# A nanobody against Mesoplasma florum ribonuclease 3

The target is the RNase III domain of ribonuclease 3 from Mesoplasma florum: MHEFFENFGIKINDSKIFSTALTHNSYANETKTKETYQRLEFLGDAVLQMYVSKFLYLNFTNAPEGKLTKTRSDIVRQETLSEIAKMIDLGKIIRLGQGEIKSKGYEKPSILSDVYEAVTAAIYLDQT

The starting nanobody, numbered sequentially along its chain: EVQLVESGGGLVQAGGSLRLSCVASGIDIDDDLLAWYRQPPGNERDWVATIFYEDTLYADSVKGRFTVSRDNAKNTLYLQMNSLEPEDTATYYCWDIQNNIWGQGTLVTVSS

Here is the predicted structure of the unmutated complex.
């Protein structure tokens, strides 16, 4: 976990919030843990919208506002987030129950995108 | 049918140059955020360059050596690769984020 984030220049201050962001319901059910990524995913959706808006605004000054809005929508949707999550190998650090591992949950677009948003929230909370 | 097709890969000696093309069909890429990624053998895909309207962004490892561009009349994205190094050896993919479509890739091998 720490090594994964350090490779992206992220120094973890509160490892519990990152552990929560990486915990799928299937793992929580098997281990009787109550903390899962779903509430962080809720926050992470908003945080990601803001960060993507800032990124687009600062880097693409020749794009009209309507195109920035559409591009933000395209970047933050499940299909795109799951592709980005695969590129950074996020699936290898997700905590999944045995049944979910057997069905290759670490490759499922819905799980990958949800965890990506949850990790976004964890970074936001840990770095502010 | 909507697809992106990369071409232009091959074997090149270190210090050489190569130009990759990504031709889009079934969609107009004129207004799209387009990117080049590469996957070195045995590794994950790495971002290389992005173009959106007149703006370009580059990974630090390729800045000053690679140039992304597009020709809207030909519906084609380009990657000009100069001063190639063995570490640039990879399969190169183009990605249209709006449509979430990847090309099938073109292999670039840089020999020392």
């Amino acid at each position: 976990m720490h090594e994964f984030f350090e490779n992206f220049g992220i120094k973890i201050n509160d490892s519990k919030i990152f552990s929560t962001a990486l915990t799928h319901n299937s793992y929580a059910n098997e281990t009787k843990t109550k903390e899962t990524y779903q509430r962080l995913e809720f926050l992470g959706d908003a945080v990601l919208q803001m960060y993507v808006s800032k990124f687009l605004y600062l880097n693409f000054t020749n794009a009209p506002e309507g195109k920035l809005t559409k591009t933000r929508s395209d970047i933050v949707r499940q299909e795109t987030l799951s592709e980005i999550a695969k590129m950074i190998d996020l699936g290898k650090i997700i905590r999944l129950g045995q049944g979910e591992i057997k069905s290759k949950g670490y490759e499922k677009p819905s799980i990958l995108s949800d965890v990506y948003e949850a990790v976004t929230a964890a970074i936001y909370l840990d770095q502010t | 049918e909507v697809q992106l097709v990369e071409s232009g890969g091959g074997l090149v000696q270190a210090g050489g140059s190569l130009r990759l093309s990504c031709v889009a069909s079934g969609i107009d890429i004129d207004d799209d955020l387009l990117a080049w990624y590469r996957q070195p053998p045995g590794n994950e895909r790495d971002w290389v360059a992005t173009i959106f309207y007149e703006d370009t962004l580059y990974a630090d490892s390729v800045k000053g050596r690679f140039t992304v561009s597009r020709d809207n009349a030909k519906n084609t994205l380009y990657l000009q690769m100069n001063s190639l190094e063995p570490e640039d050896t990879a399969t190169y993919y183009c990605w249209d984020i709006q449509n979430n479509i990847w090309g099938q890739g073109t292999l670039v091998t840089v020999s020392s």

None of these binders has been made or tested, and all structures and binding effects are predictions.

## L33→M/N100→V

Replacing the binder's L33 in CDR1 and N100 in CDR3 gives a predicted gain. M33 keeps leucine's contacts with target F60 and T71. Where N100 met only target E79, V100 also reaches T80 and E83, plausibly because its nonpolar branches suit the carbon portions of these side chains. Neither replacement is tested alone, and both enter the baseline, the best design so far.

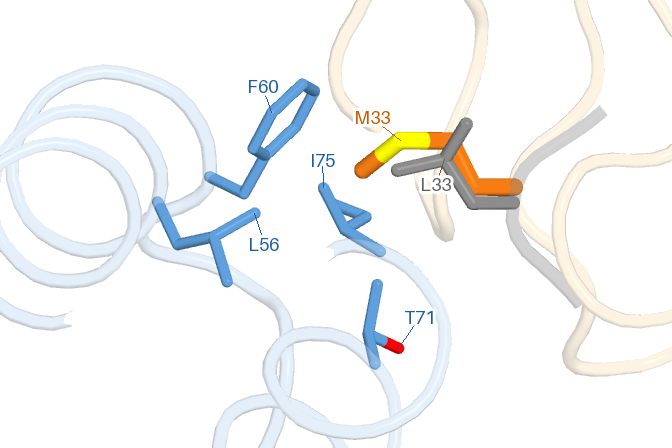
L33→M beside target F60 and T71, with the old side chain gray, the new one orange and target residues blue. Each close-up shows one of several predicted models, with close polar atoms joined by dashes; the description keeps to bonds found in a majority of the models.

## M33→I/F52→N

This CDR1 and CDR2 mutant is predicted to bind far more weakly. I33 retains target T71 but loses F60. The binder's F52 spanned target F60, A63, K67 and T71, whereas the small, polar N52 reaches only F60. Binder D31 also trades its salt bridge with target K67 for a backbone hydrogen bond. Poorer cover of a largely nonpolar patch is the likely cost.

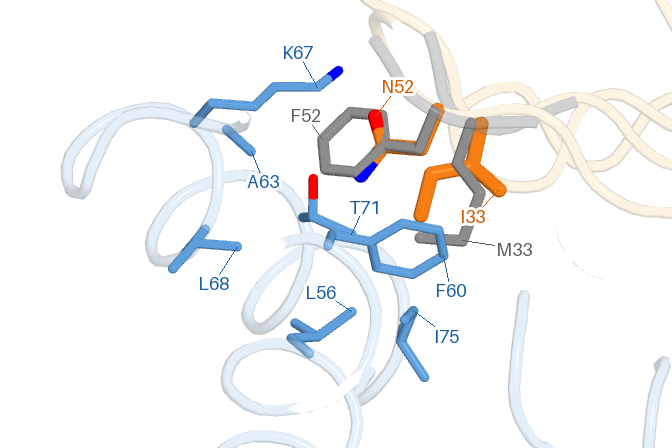
M33→I/F52→N among target F60, A63, K67 and T71.

## T50→M/D55→Q

With these CDR2 replacements, predicted affinity is essentially unchanged. The longer M50 adds target F55 to threonine's contact with F60. Q55 preserves aspartate's hydrogen bonds to the target backbone at T61 and N62 and adds one at N59, suggesting that a negative charge is dispensable here. The extra contacts bring no net benefit, and the baseline stays.

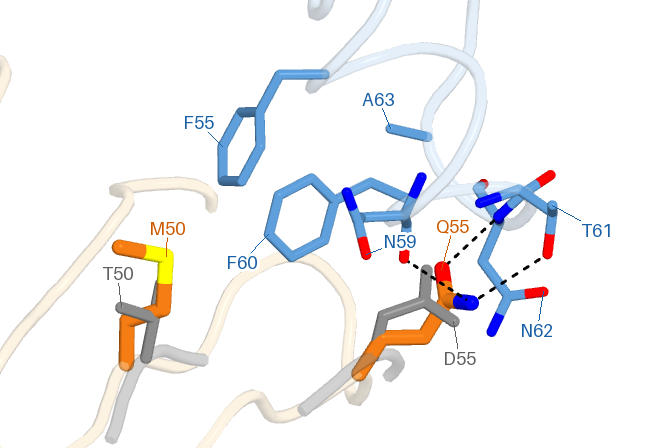
T50→M/D55→Q near target F55, N59, F60, T61 and N62.

## D31→F/T50→P

Changing D31 in CDR1 and T50 in CDR2 is predicted to weaken binding. F31 cannot form aspartate's salt bridge and only brushes target K67, while P50 gives up threonine's contact with target F60. Proline also lacks a backbone NH and may disturb the strand leading into the loop. Either replacement could be responsible.

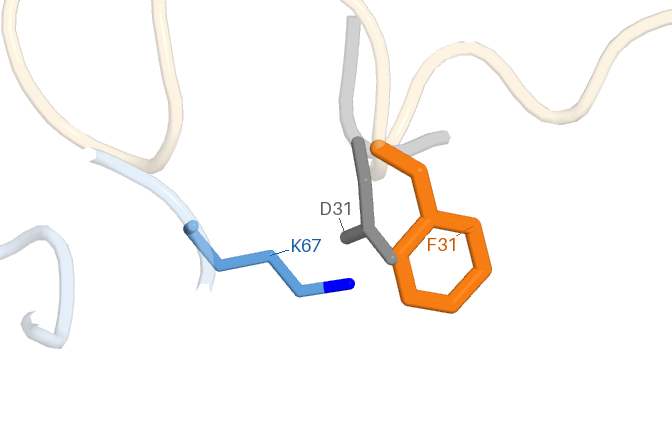
D31→F next to target K67.

## Y53→W/L57→N

This CDR2 pair scores below the baseline in the predictions. W53 keeps tyrosine's contacts with target A63, P64 and K67 and adds a hydrogen bond to the N62 backbone. The binder's L57, however, lay against target F55, N59 and F60, and N57 merely skims the latter two. Putting a polar amide beside aromatic rings probably outweighs anything tryptophan offers.

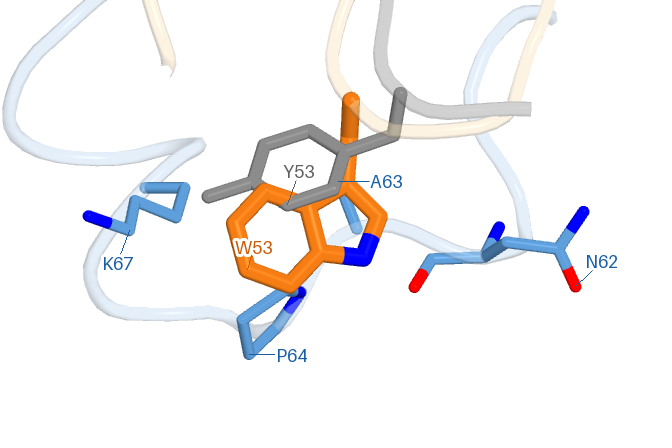
Y53→W alongside target N62, A63, P64 and K67.

## Y53→F/D55→E

Predicted binding holds steady with these CDR2 replacements, and neither is kept. F53 meets target A63, P64 and K67 just as tyrosine does, so the hydroxyl appears unnecessary. E55, like aspartate, hydrogen-bonds to the target backbone at T61 and N62, while its side-chain partner shifts from N62 to T61. That loop seems to accept polar partners of different lengths.

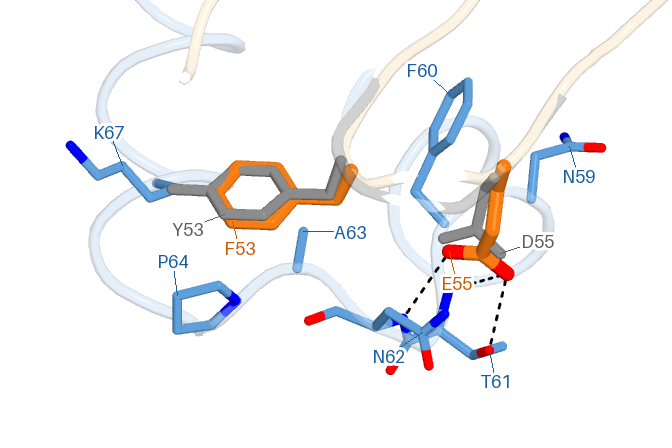
Y53→F/D55→E along the target stretch from F60 to K67.

## M33→W/Y53→R

Tryptophan in CDR1 with arginine in CDR2 brings a large predicted loss. The mutant cannot be placed reliably on the target, so its contacts are unknown. W33 may be too bulky for methionine's place against target F60 and T71, and R53 would bring a positive charge to where tyrosine met target K67. Both explanations are conjecture.

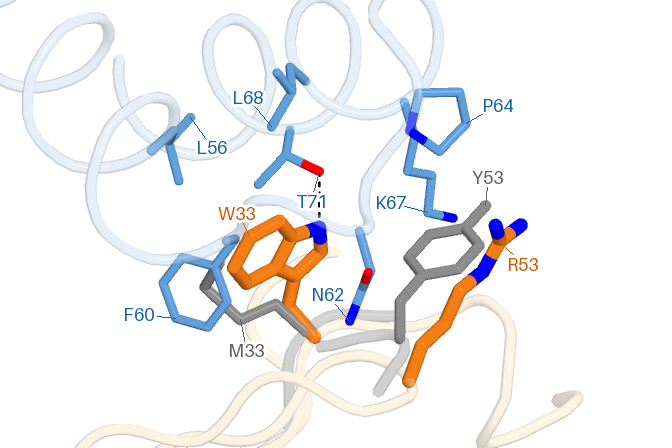
M33→W/Y53→R with target F60, P64, K67 and T71.

## T50→N/F52→L/L57→G

Predicted affinity falls steeply for this triple CDR2 mutant. N50 makes only glancing contact with target F60, against which threonine rested. L52 keeps F60 and K67 but loses A63 and T71. Without a side chain, G57 abandons leucine's hold on target F55, N59 and F60. Together the replacements strip nonpolar bulk from around the target's phenylalanines, which probably explains the loss.

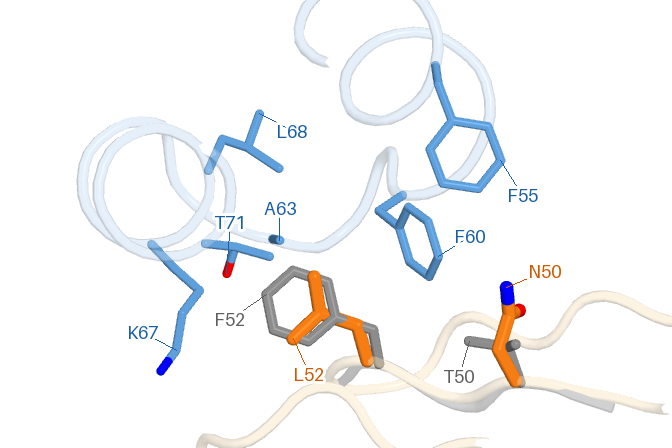
T50→N and F52→L near target F55, F60, K67 and T71.

## F52→L/W95→F/Q98→G

With one replacement in CDR2 and two in CDR3, this mutant is predicted to bind more tightly and becomes the baseline. Each new residue contacts less of the target than its predecessor. L52 keeps only F60 and T71. F95 leaves tryptophan's partners, T80 and M87, and grazes E83. G98 loses glutamine's hydrogen bond to T71 and contact with D74, retaining the backbone bond to R77.

Meanwhile, binder D30 gains a backbone hydrogen bond to target K67, and binder D32 forms a salt bridge with target K70, despite nearing the like-charged D74. Smaller side chains may let CDR1 settle closer, although no single replacement can be credited. Evidently L52 can serve in a binder that retains T50 and L57.

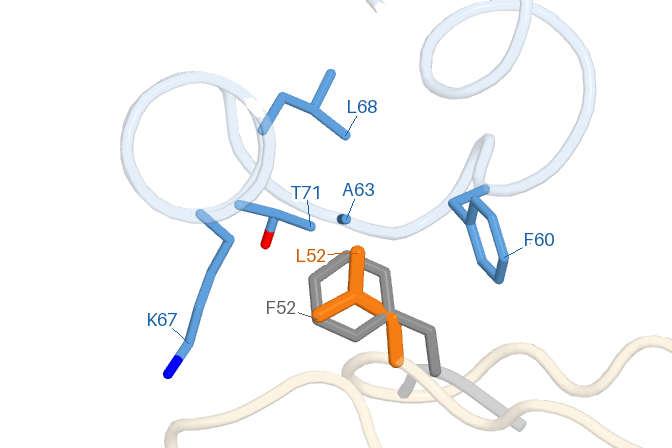
F52→L among target F60, A63, K67 and T71.

## I97→V/N99→K

These CDR3 replacements lead to a predicted loss. V97, like isoleucine, makes only marginal contact with target I75 and T80. N99 lay at the fringe of target R77, whereas K99 puts a positive charge near target K70, where repulsion is plausible. The binder's framework residue W102 also loses its hydrogen bond to target E83.

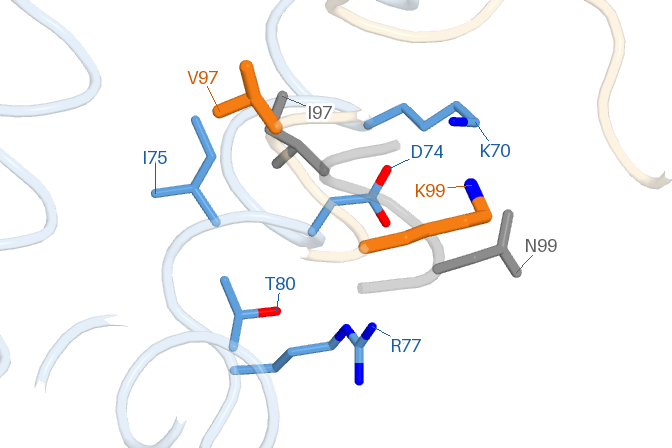
I97→V/N99→K near target K70, I75, R77 and T80.

## L57→E/V100→I

This CDR2 and CDR3 pair is predicted to weaken binding greatly. E57 retains only target F60 from leucine's contacts and sets a charge beside an aromatic surface, making it the likelier culprit. I100 matches valine's contacts with target E79, T80 and E83. It may still contribute, since nearby binder W102 loses both its bond to target E83 and its contact with M87.

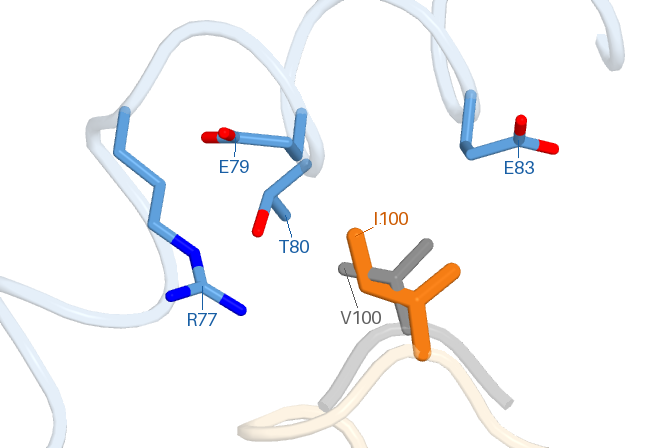
V100→I facing target E79, T80 and E83.

## L52→T/Y53→I

Replacing these CDR2 neighbors sends predicted affinity sharply down. No dependable binding geometry emerges, so contacts cannot explain the result. Threonine is shorter and more polar than leucine and may cover target F60 and T71 poorly. Isoleucine, in turn, lacks the ring that Y53 laid along target N62, A63, P64 and K67.

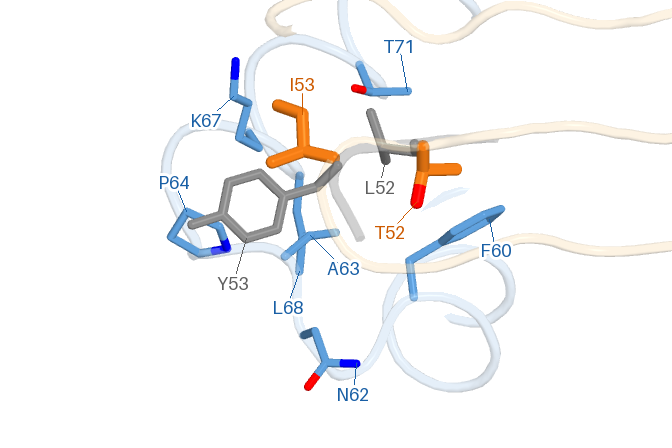
L52→T/Y53→I laid onto the baseline's pose, near target F60, P64, K67 and T71.

## L52→F/L57→R

In the predictions, this CDR2 mutant scores far below the baseline. F52 regains target A63 and K67, but the binder's D30 and D32 lose their links to target K67 and K70. R57 hydrogen-bonds to target N59 and still meets F60, yet lets go of F55. A polar bond seems a poor substitute for leucine's nonpolar fit.

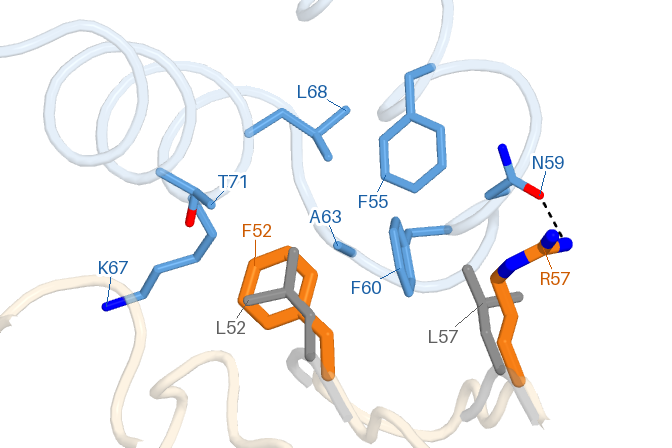
L52→F/L57→R with target F55, N59, F60, K67 and T71.

## L52→F/V100→N

Restoring these starting residues in CDR2 and CDR3 produces a large predicted loss. F52 again adds target A63 and K67, and the same CDR1 links disappear. N100 hydrogen-bonds to target E79 but forfeits valine's contacts with T80 and E83. The result fits a preference for nonpolar contact at binder position 100, though F52 may share the cost.

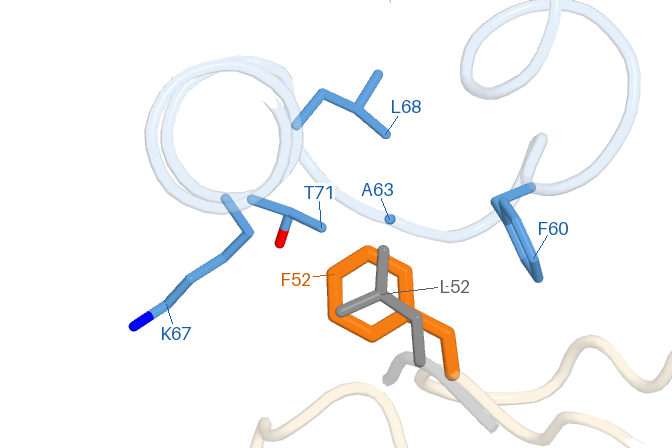
L52→F beside target F60, A63, K67 and T71.

## E54→T/V100→H

This mutant, also altered in CDR2 and CDR3, is predicted to bind more weakly. Binder position 54 hardly reaches target N62 with either side chain. H100 keeps target E83 but loses E79 and T80, and binder W102 parts from target E83 and M87. The histidine ring probably fits this helix surface less well than valine and may unsettle the nearby tryptophan.

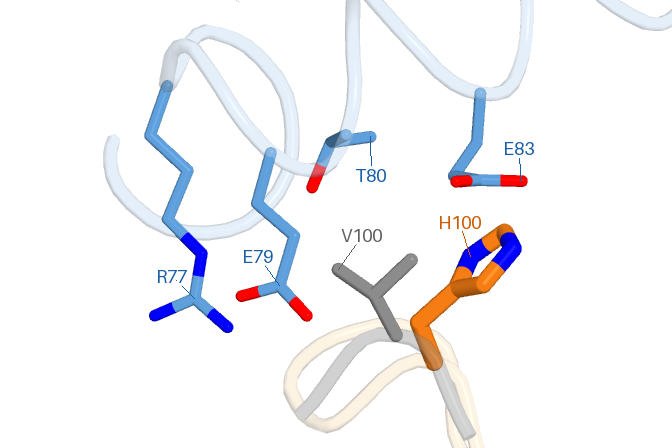
V100→H near target E79, T80 and E83.

## L52→F/Y53→I/G98→S

Two replacements in CDR2 and one in CDR3 leave predicted affinity about level, and the baseline stands. F52 makes its familiar trade, gaining target A63 and K67 as the D30 and D32 links vanish. I53 keeps target A63 and K67 but drops N62 and P64. S98 preserves glycine's backbone bond to target R77.

Since F52 and I53 are tolerated here, suspicion for the earlier losses shifts toward their partners R57, N100 and T52, although compensation within this mutant remains possible.

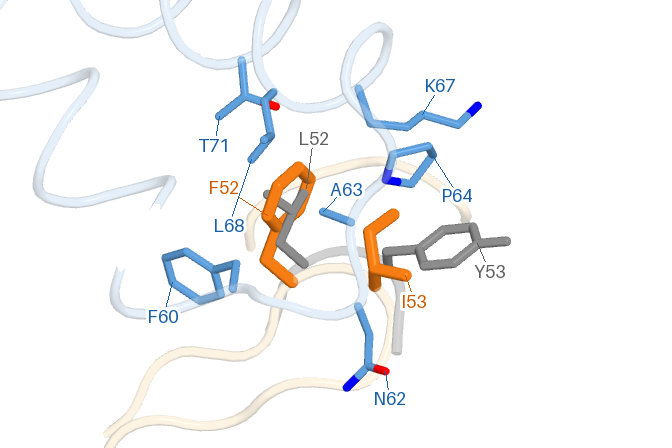
L52→F/Y53→I near target F60, A63, P64 and K67.

## M33→H/T50→H/L57→V

Predicted affinity falls heavily with these CDR1 and CDR2 replacements. H33 keeps target T71 but loses F60. H50 only skirts F60, much as threonine does in the baseline. V57 is nonpolar but apparently too short to reach target F55. Binder D31 and D32 also lose their salt bridges to target K67 and K70, so the damage seems widely spread.

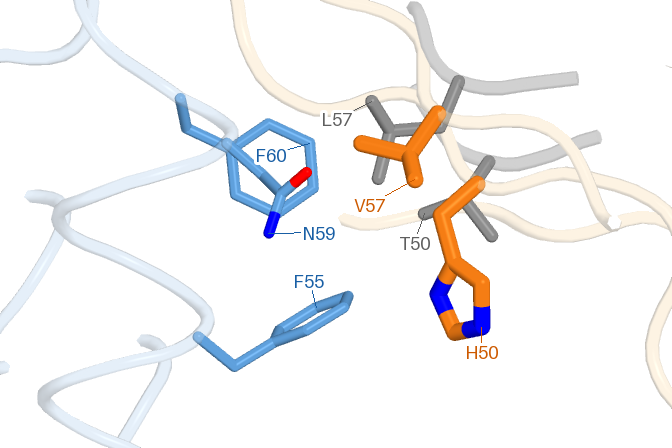
T50→H and L57→V beside target F55, N59 and F60.

## D32→E/L57→P/G98→N

One replacement in each CDR yields a large predicted loss. E32 gives up aspartate's salt bridge with target K70 and only brushes K67. P57 keeps target F60 but loses F55 and N59. N98 adds hydrogen bonds to target T71 and D74 while retaining the backbone bond to R77, but these apparently cannot offset what is lost elsewhere.

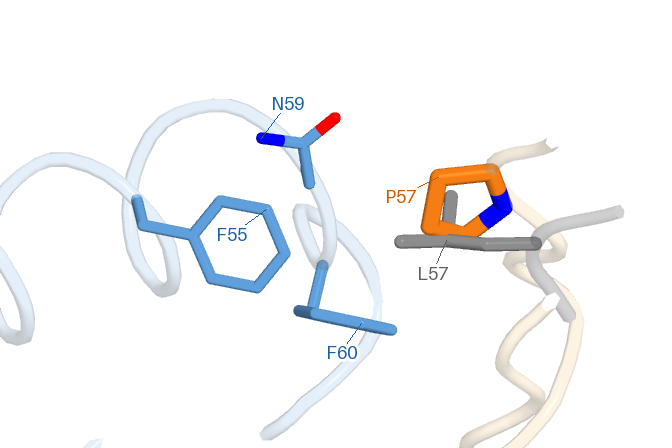
L57→P near target F55, N59 and F60.

## D31→R/I97→Y

This CDR1 and CDR3 pair is predicted to strengthen binding, and both replacements are kept. R31 exchanges aspartate's salt bridge with target K67 for a backbone hydrogen bond and brings a like charge near target K70. Y97 gains a backbone hydrogen bond to target R77, where isoleucine only grazed D74, I75 and T80. The new bonds may reflect better-seated loops, but the contacts do not show why these side chains help or which matters more.

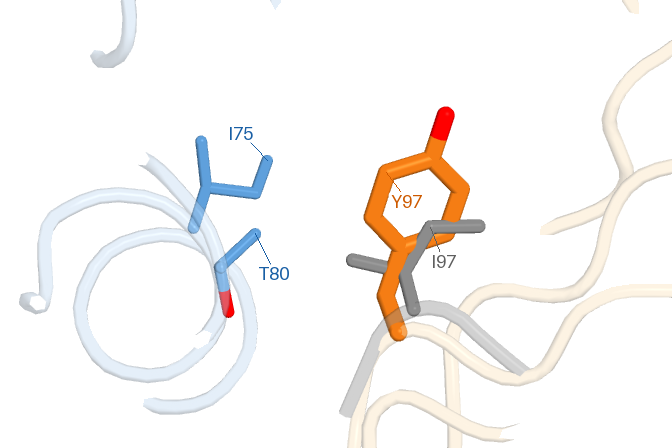
I97→Y near target I75 and T80.

## What the predictions favor

The best design carries D31→R/L33→M/F52→L/W95→F/I97→Y/Q98→G/N100→V. It is predicted to bind far more tightly than the starting nanobody, with a confidently modelled interface.

Its sequence is: EVQLVESGGGLVQAGGSLRLSCVASGIDIDRDMLAWYRQPPGNERDWVATILYEDTLYADSVKGRFTVSRDNAKNTLYLQMNSLEPEDTATYYCFDYGNVIWGQGTLVTVSS

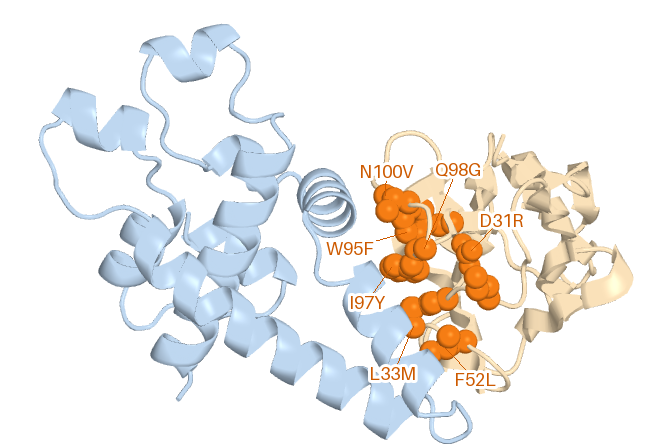
The whole final complex, with the target pale blue, the binder pale orange and side chains that differ from the start as orange spheres.

The predictions favor nonpolar cover for target F55, F60 and T71. On the binder, this means methionine at 33, leucine or phenylalanine at 52, and especially leucine at 57. Every mutant that replaces L57 loses target F55 and predicted affinity, although each also carries other replacements.

Along the target loop from T61 to P64, the requirements look looser. Binder position 53 accepts tyrosine, phenylalanine or, in one combination, isoleucine. Position 55 accepts aspartate, glutamate or glutamine, each bonding to the target backbone.

Near target E79, T80, E83 and M87, the models favor a compact valine at binder position 100, with framework Y37 and W102 against M87 and W102 bonded to E83. Binder positions 30, 31, 97 and 98 contribute backbone bonds to target K67 and R77, with glycine sufficient at 98, while D32 pairs with target K70.

The choices to avoid, on this evidence, are polar, charged or shortened residues at binder position 57, small polar ones at 52, bulky rings at 33, asparagine or histidine at 100, and lysine at 99. Added hydrogen bonds do not appear to repay the loss of nonpolar contact around the target's phenylalanines.